# Minibinder mutations against ribosomal protein bS6

The target is the small ribosomal subunit protein bS6 from Chloroflexota.

Target sequence: MREYELTFIVSPSGEEDQLQATIERVSRLVAGVEGEVTDVQPWGRRRLAYPIRHQRDGYFVTLRLRCRAQATAEIERALGLTEEVLRHLLVRWEAA

Starting binder: PREEAREVLEGLEEFFRLQEEGKLSEEEIERFIRRMKGIQGAIEELLKREGSRDLERLFFILELFISNARALEVMTRERFAKYMRVNREVAQ

Folding the sequences together gives this model.
């Protein structure tokens, strides 16, 4: 088991609760590969410097998660198929 | 992408240095944003010609910095250390 940080941008164009629903959906994706989300750090809604699929704003969220290294490719693949996730970055977490 | 990654690192080190020294003025934040947007634009042009995982990662890392440059509660060296590591790896 290794720790990762997953930072992603959620589209603001859905229902009022889309951010929370998306966090829960991503958490289920992580659980589906026997991983665990250990922390959720929302950054808030921010204006995008570069519009993504015509969205000018987005909700920025970082999740800390634990999973097997072999599961990271599946997590990234599943995020690429998640419509409300505009962009994502998965980075291995390391103590400072 | 190596040169772009090095330029991002240089800008981030300066930004965090000024922040830690208490010298990060609105003018310095605006200068940082302009510099990072310039690099992001260059990366966007490269991405139009060819896909690259390194370029896509750098593009998003720049988005994180630019979009949050004024949110000092989240714009910290500690939170961004892992993203700076990605830039160092690409710069090699």

All structures here are computed, and every statement about binding rests on a prediction rather than a measurement.

## Round 1: E44I and S67W

Binder E44, in helix 2, lies against target Y50 and hydrogen-bonds to it. S67, in helix 3, bonds to the target's R47 backbone and touches its F60. With both mutations, the design is far less likely to bind, by the model, and has no reliable pose. Tryptophan may be too large for the serine's place, but the pair does not isolate it.

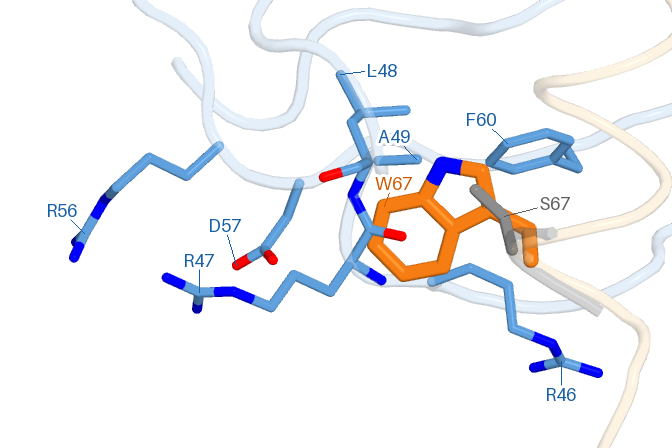
S67W overlaid on the earlier pose near target R47, A49 and F60, with the old side chain gray, the new one orange and target residues blue. Only one of the repeated predictions is pictured each time, with dashes for its possible hydrogen bonds; the description keeps to bonds found in a majority of the models.

## Round 2: E44L and K82R

Binder E44, the partner of target Y50, becomes leucine. K82, in helix 4, forms a salt bridge with target E5 and touches V91. Predicted affinity is higher, and both mutations are kept. L44 still rests on Y50, while R82 retains the lysine's contacts and reaches target W93. Binder R79 and Y83 also gain polar contacts with E5, and R57 with the target's L90 backbone. Leucine suits an aromatic neighbor, and arginine can pair with an acid while lying along a ring, so either may help.

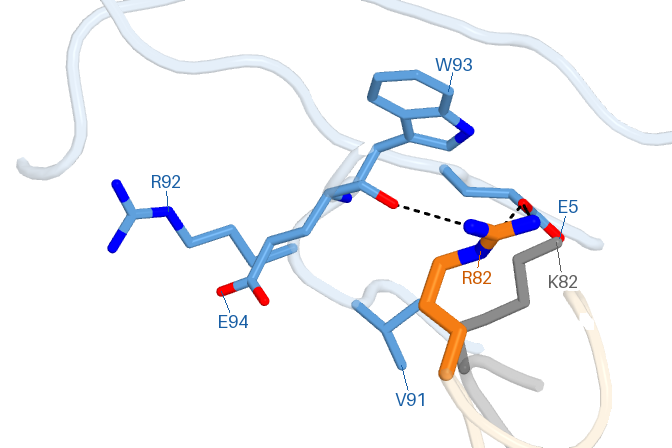
K82R with target E5, V91 and W93.

## Round 3: F60N and N68L

Both sites are in binder helix 3: F60 nestles among target I9, R87, H88 and L89, and N68 touches target W43 and hydrogen-bonds to R46. The variant ranks far worse than the best design so far. No dependable pose emerges, plausibly because it gives up both a large nonpolar contact and a hydrogen bond.

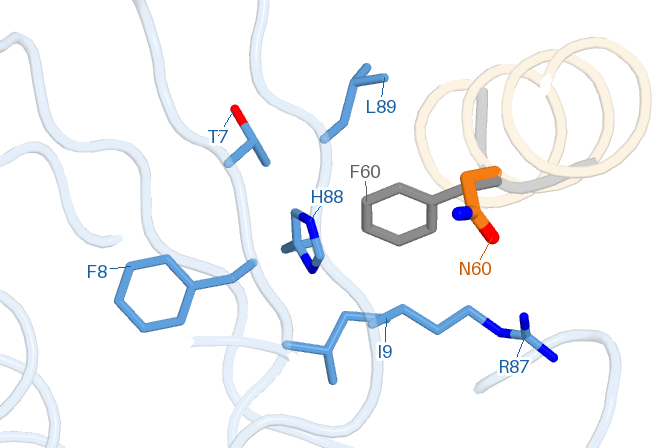
F60N overlaid on the earlier pose, with target I9, R87, H88 and L89.

## Round 4: R53V and E73H

Binder R53, in helix 3, forms a salt bridge with target E76, while loop residue E73 only grazes target Q41 and R46. This pair is expected to make a weaker binder. V53 has no lasting target contact, and H73 just brushes R46. The lost salt bridge is a likely cause, though the histidine may contribute.

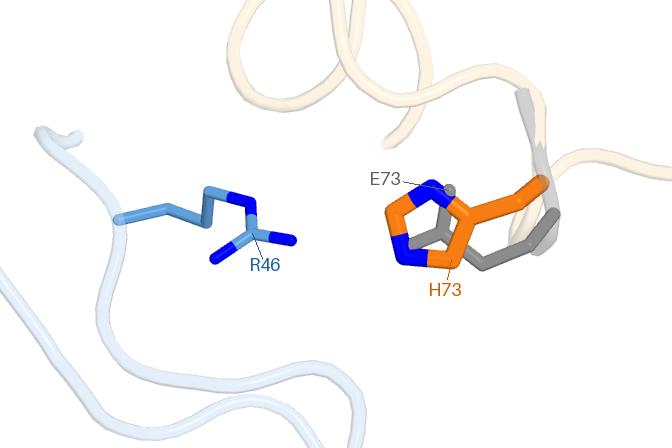
E73H beside target R46.

## Round 5: N87A

Binder N87, in helix 4, makes no consistent contact with the target. The mutant ranks better and becomes the best design so far. A87 makes none either, so contacts do not explain the gain. Alanine favors helices more than asparagine does and may steady this one.

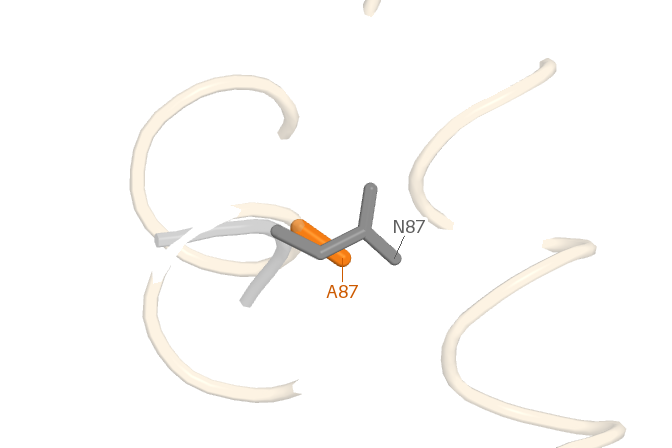
N87A, with no target residue near enough to draw.

## Round 6: F60L and E73L

In the best design so far, binder F60 contacts target T7, F8, I9 and R87 through L89, and E73 forms a salt bridge with target R46. Predicted affinity drops sharply. L60 keeps part of the patch but loses T7 and F8, and L73 has no regular partner. Binder E63 also loses its bond to the target's Y50 backbone. Poorer filling and the missing charge could both matter.

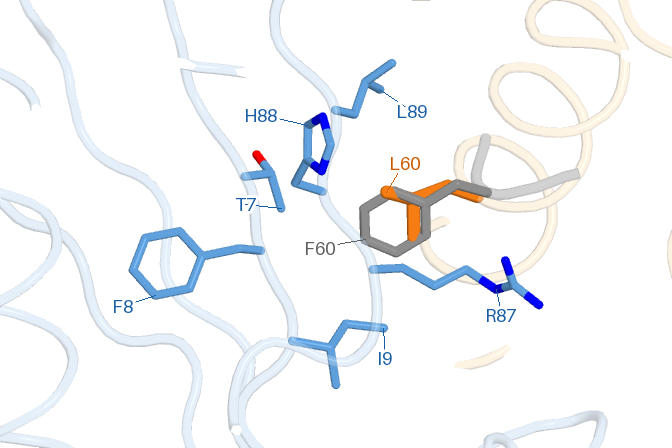
F60L with target T7, F8, I9 and R87 through L89.

## Round 7: A71N

Binder A71, in the loop after helix 3, only skims target R46. The design ranks about the same, and the mutation is not kept. N71 lightly touches target W43 and R46, suggesting a peripheral site. The E73 salt bridge and E63's bond to the Y50 backbone disappear without evident cost, so neither seems essential.

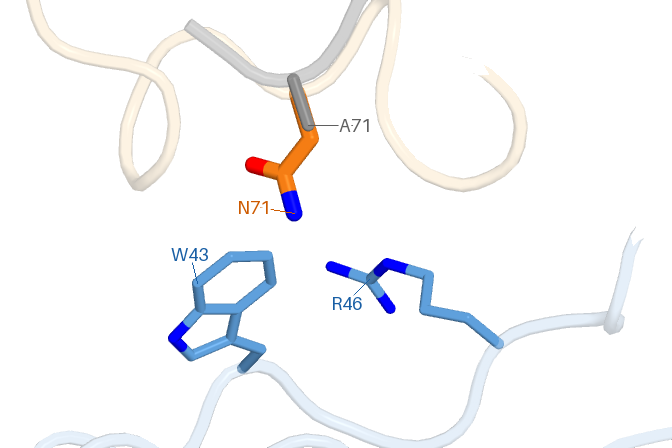
A71N near target W43 and R46.

## Round 8: S67W

Binder S67, hydrogen-bonded to the target's R47 backbone, is now mutated alone. By the model, the result is far less likely to bind. W67 presses against target W43, R46 and F60, but the backbone bond is gone, binder I66 leaves target A49, and binder N68 leaves W43. The large ring seems to crowd a close fit, which could also account for round 1.

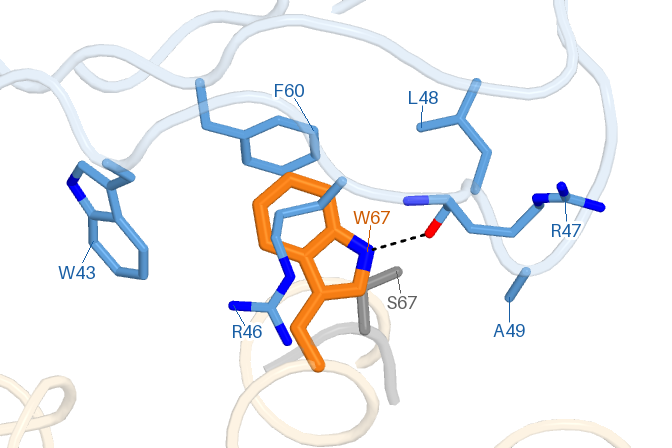
S67W among target W43, R46, R47 and F60.

## Round 9: R82F and R85Y

In binder helix 4, R82 pairs with target E5 and leans on W93, and R85 hydrogen-bonds to the target's R92 backbone. A much weaker binder is expected. F82 touches E5, V91 and W93 but cannot form a salt bridge, and Y85 merely grazes target A95 and A96. Aromatic bulk appears to be a poor substitute for these polar contacts.

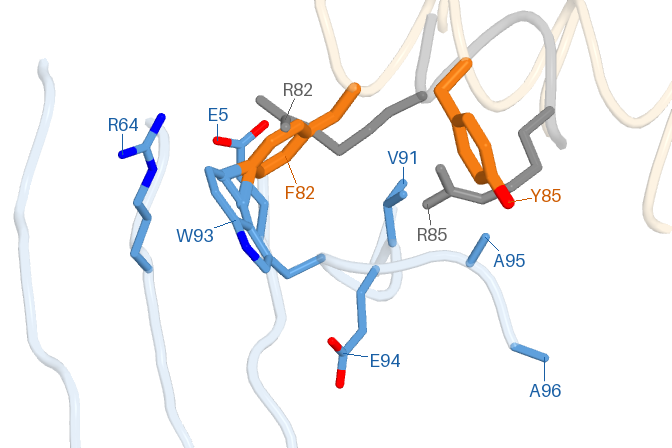
R82F and R85Y with target E5, V91, W93, A95 and A96.

## Round 10: R79Y and R85K

Binder R79, in helix 4, forms a salt bridge with target E5, hydrogen-bonds to Q41 and lies against W43. R85 holds the target's R92 backbone. Predicted affinity is far lower. Y79 keeps W43 and bonds to target T62 but loses E5 and Q41, while K85 trades the backbone bond for a salt bridge with target E94. The new bonds apparently do not compensate.

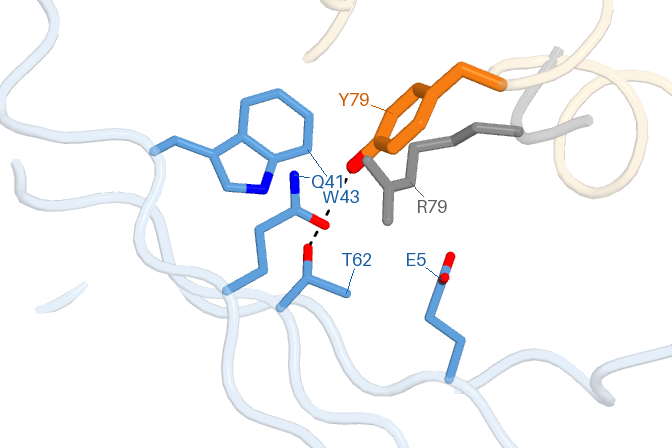
R79Y with target E5, Q41, W43 and T62.

## Round 11: V74L and R79Y

Binder loop residue V74 rests on target W43, as does R79, which also engages E5 and Q41. This combination ranks far worse. L74 and Y79 both touch W43, but the polar contacts of position 79 are gone. R79Y is shared with round 10, making it the likelier culprit, although it is never tested alone.

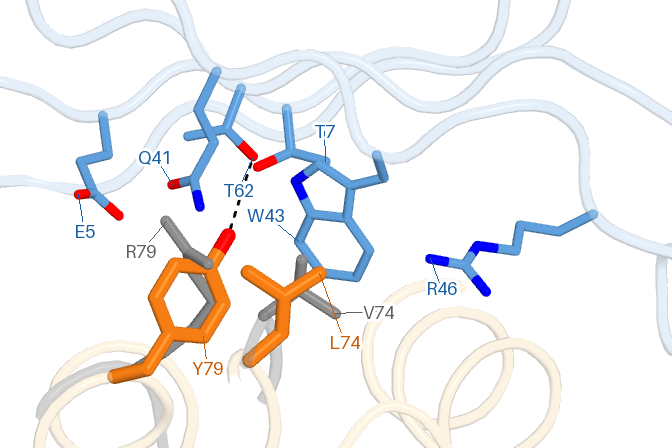
V74L and R79Y around target W43, with E5 and Q41.

## Round 12: F60Y and R82G

Binder F60 fills the patch around target I9 and L89, and R82 contacts target E5 and W93. The model makes binding far less likely. The pose shifts: Y60 touches the target's I9 and F60 and bonds to its A49 backbone, while G82 hardly reaches the target. Binder R53 leaves E76 and ends up near the like-charged target R87. The added hydroxyl may not suit the original patch, and glycine both removes a salt bridge and tends to loosen helices.

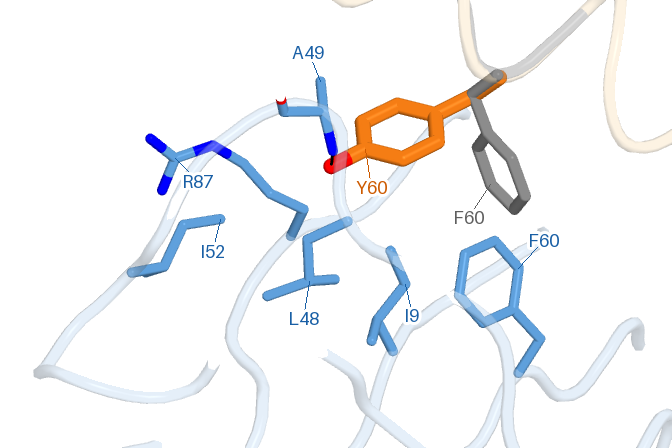
F60Y with the old binder overlaid on the new pose, near target I9, A49 and F60.

## Round 13: F60Q and R82Y

The same binder sites change, F60 from its patch by target I9 and L89, and R82 from its salt bridge with target E5. Predicted affinity falls steeply, and the model finds no convincing pose. Glutamine is probably too polar for that patch, and tyrosine lacks the charge to pair with E5.

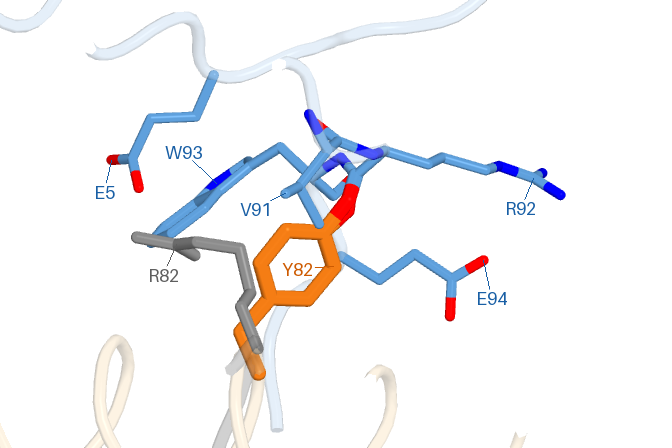
R82Y near target E5, V91 and W93.

## Round 14: L64F and R79P

Binder L64, in helix 3, fits against the target's T7, W43 and F60, and R79 engages target E5, Q41 and W43. The variant is expected to be a far weaker binder, with no trustworthy pose. Phenylalanine may overfill the leucine's space, while proline removes arginine's polar contacts and may distort helix 4.

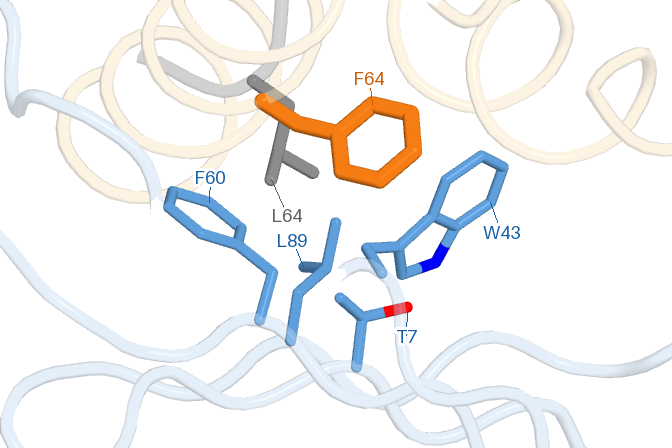
L64F with target T7, W43, F60 and L89.

## Round 15: F80L and A81R

Neither binder F80 nor A81, both in helix 4, has a persistent target contact in the best design so far. The design is more likely to bind, by the model, and both mutations are kept. The new residues also stay off the target. Elsewhere, binder E73 gains a backbone hydrogen bond with target Q41, and binder F60 loses T7. An indirect effect on the binder's shape is possible, but the contacts give no clear explanation.

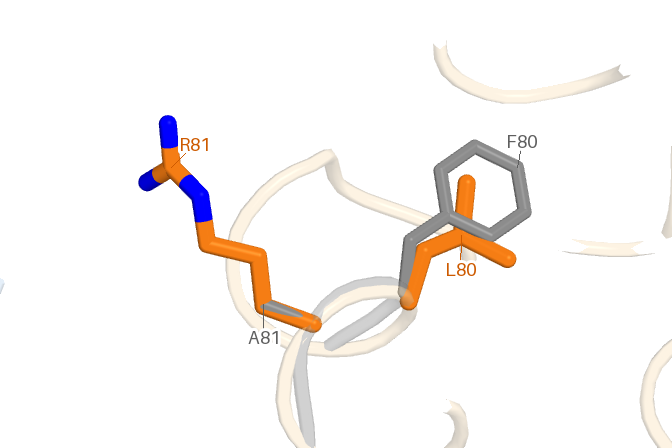
F80L and A81R, with no target residue near enough to draw.

## Round 16: L44F

Binder L44 sits against target Y50. Predicted affinity is essentially unchanged, so leucine stays. F44 makes the same contact, suggesting that either nonpolar side chain serves.

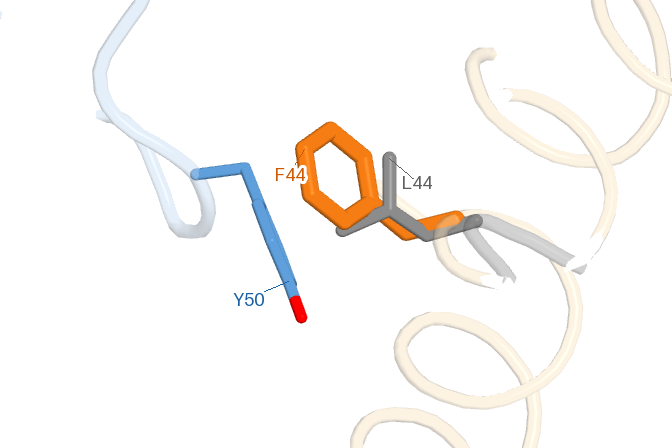
L44F beside target Y50.

## The resulting design

The best design overall comes from round 15 and carries E44L, F80L, A81R, K82R and N87A. It ranks far better than the start, and its predicted interface is confident.

Final binder: PREEAREVLEGLEEFFRLQEEGKLSEEEIERFIRRMKGIQGAILELLKREGSRDLERLFFILELFISNARALEVMTRERLRRYMRVAREVAQ

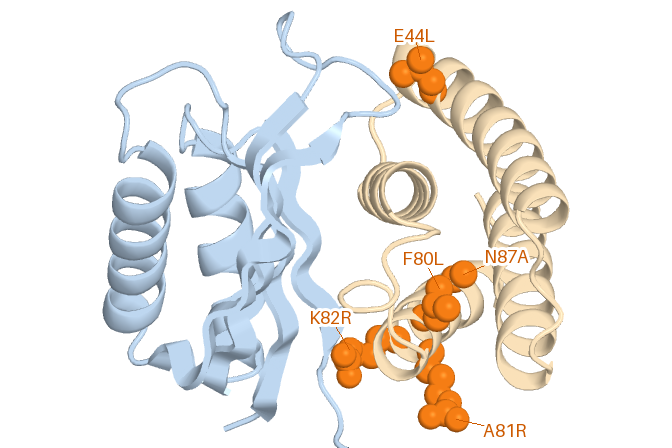
The final complex, with the target pale blue, the binder pale orange and the side chains changed from the start as orange spheres.

## What this target wants

In binder helix 3, the predictions favor phenylalanine at 60 against target I9 and R87 through L89, leucine at 64 by target W43, and a small serine at 67 to bond with the backbone of target R47 and A49. They also favor keeping R53 opposite target E76 and N68 by target R46. Leucine or phenylalanine at binder 44 suits target Y50.

In helix 4, they favor arginines at 79 and 82, which pair with target E5 while lying against W43 and W93, respectively, and at 85, which reaches the target's R92 backbone and E94. Helix-friendly residues off the interface, such as A87, can also help.

The predictions argue against tryptophan at binder 67, replacing binder F60, and exchanging the arginines at 79 and 82 for uncharged residues. Only the first is shown by a single mutation; the others rest on pairs.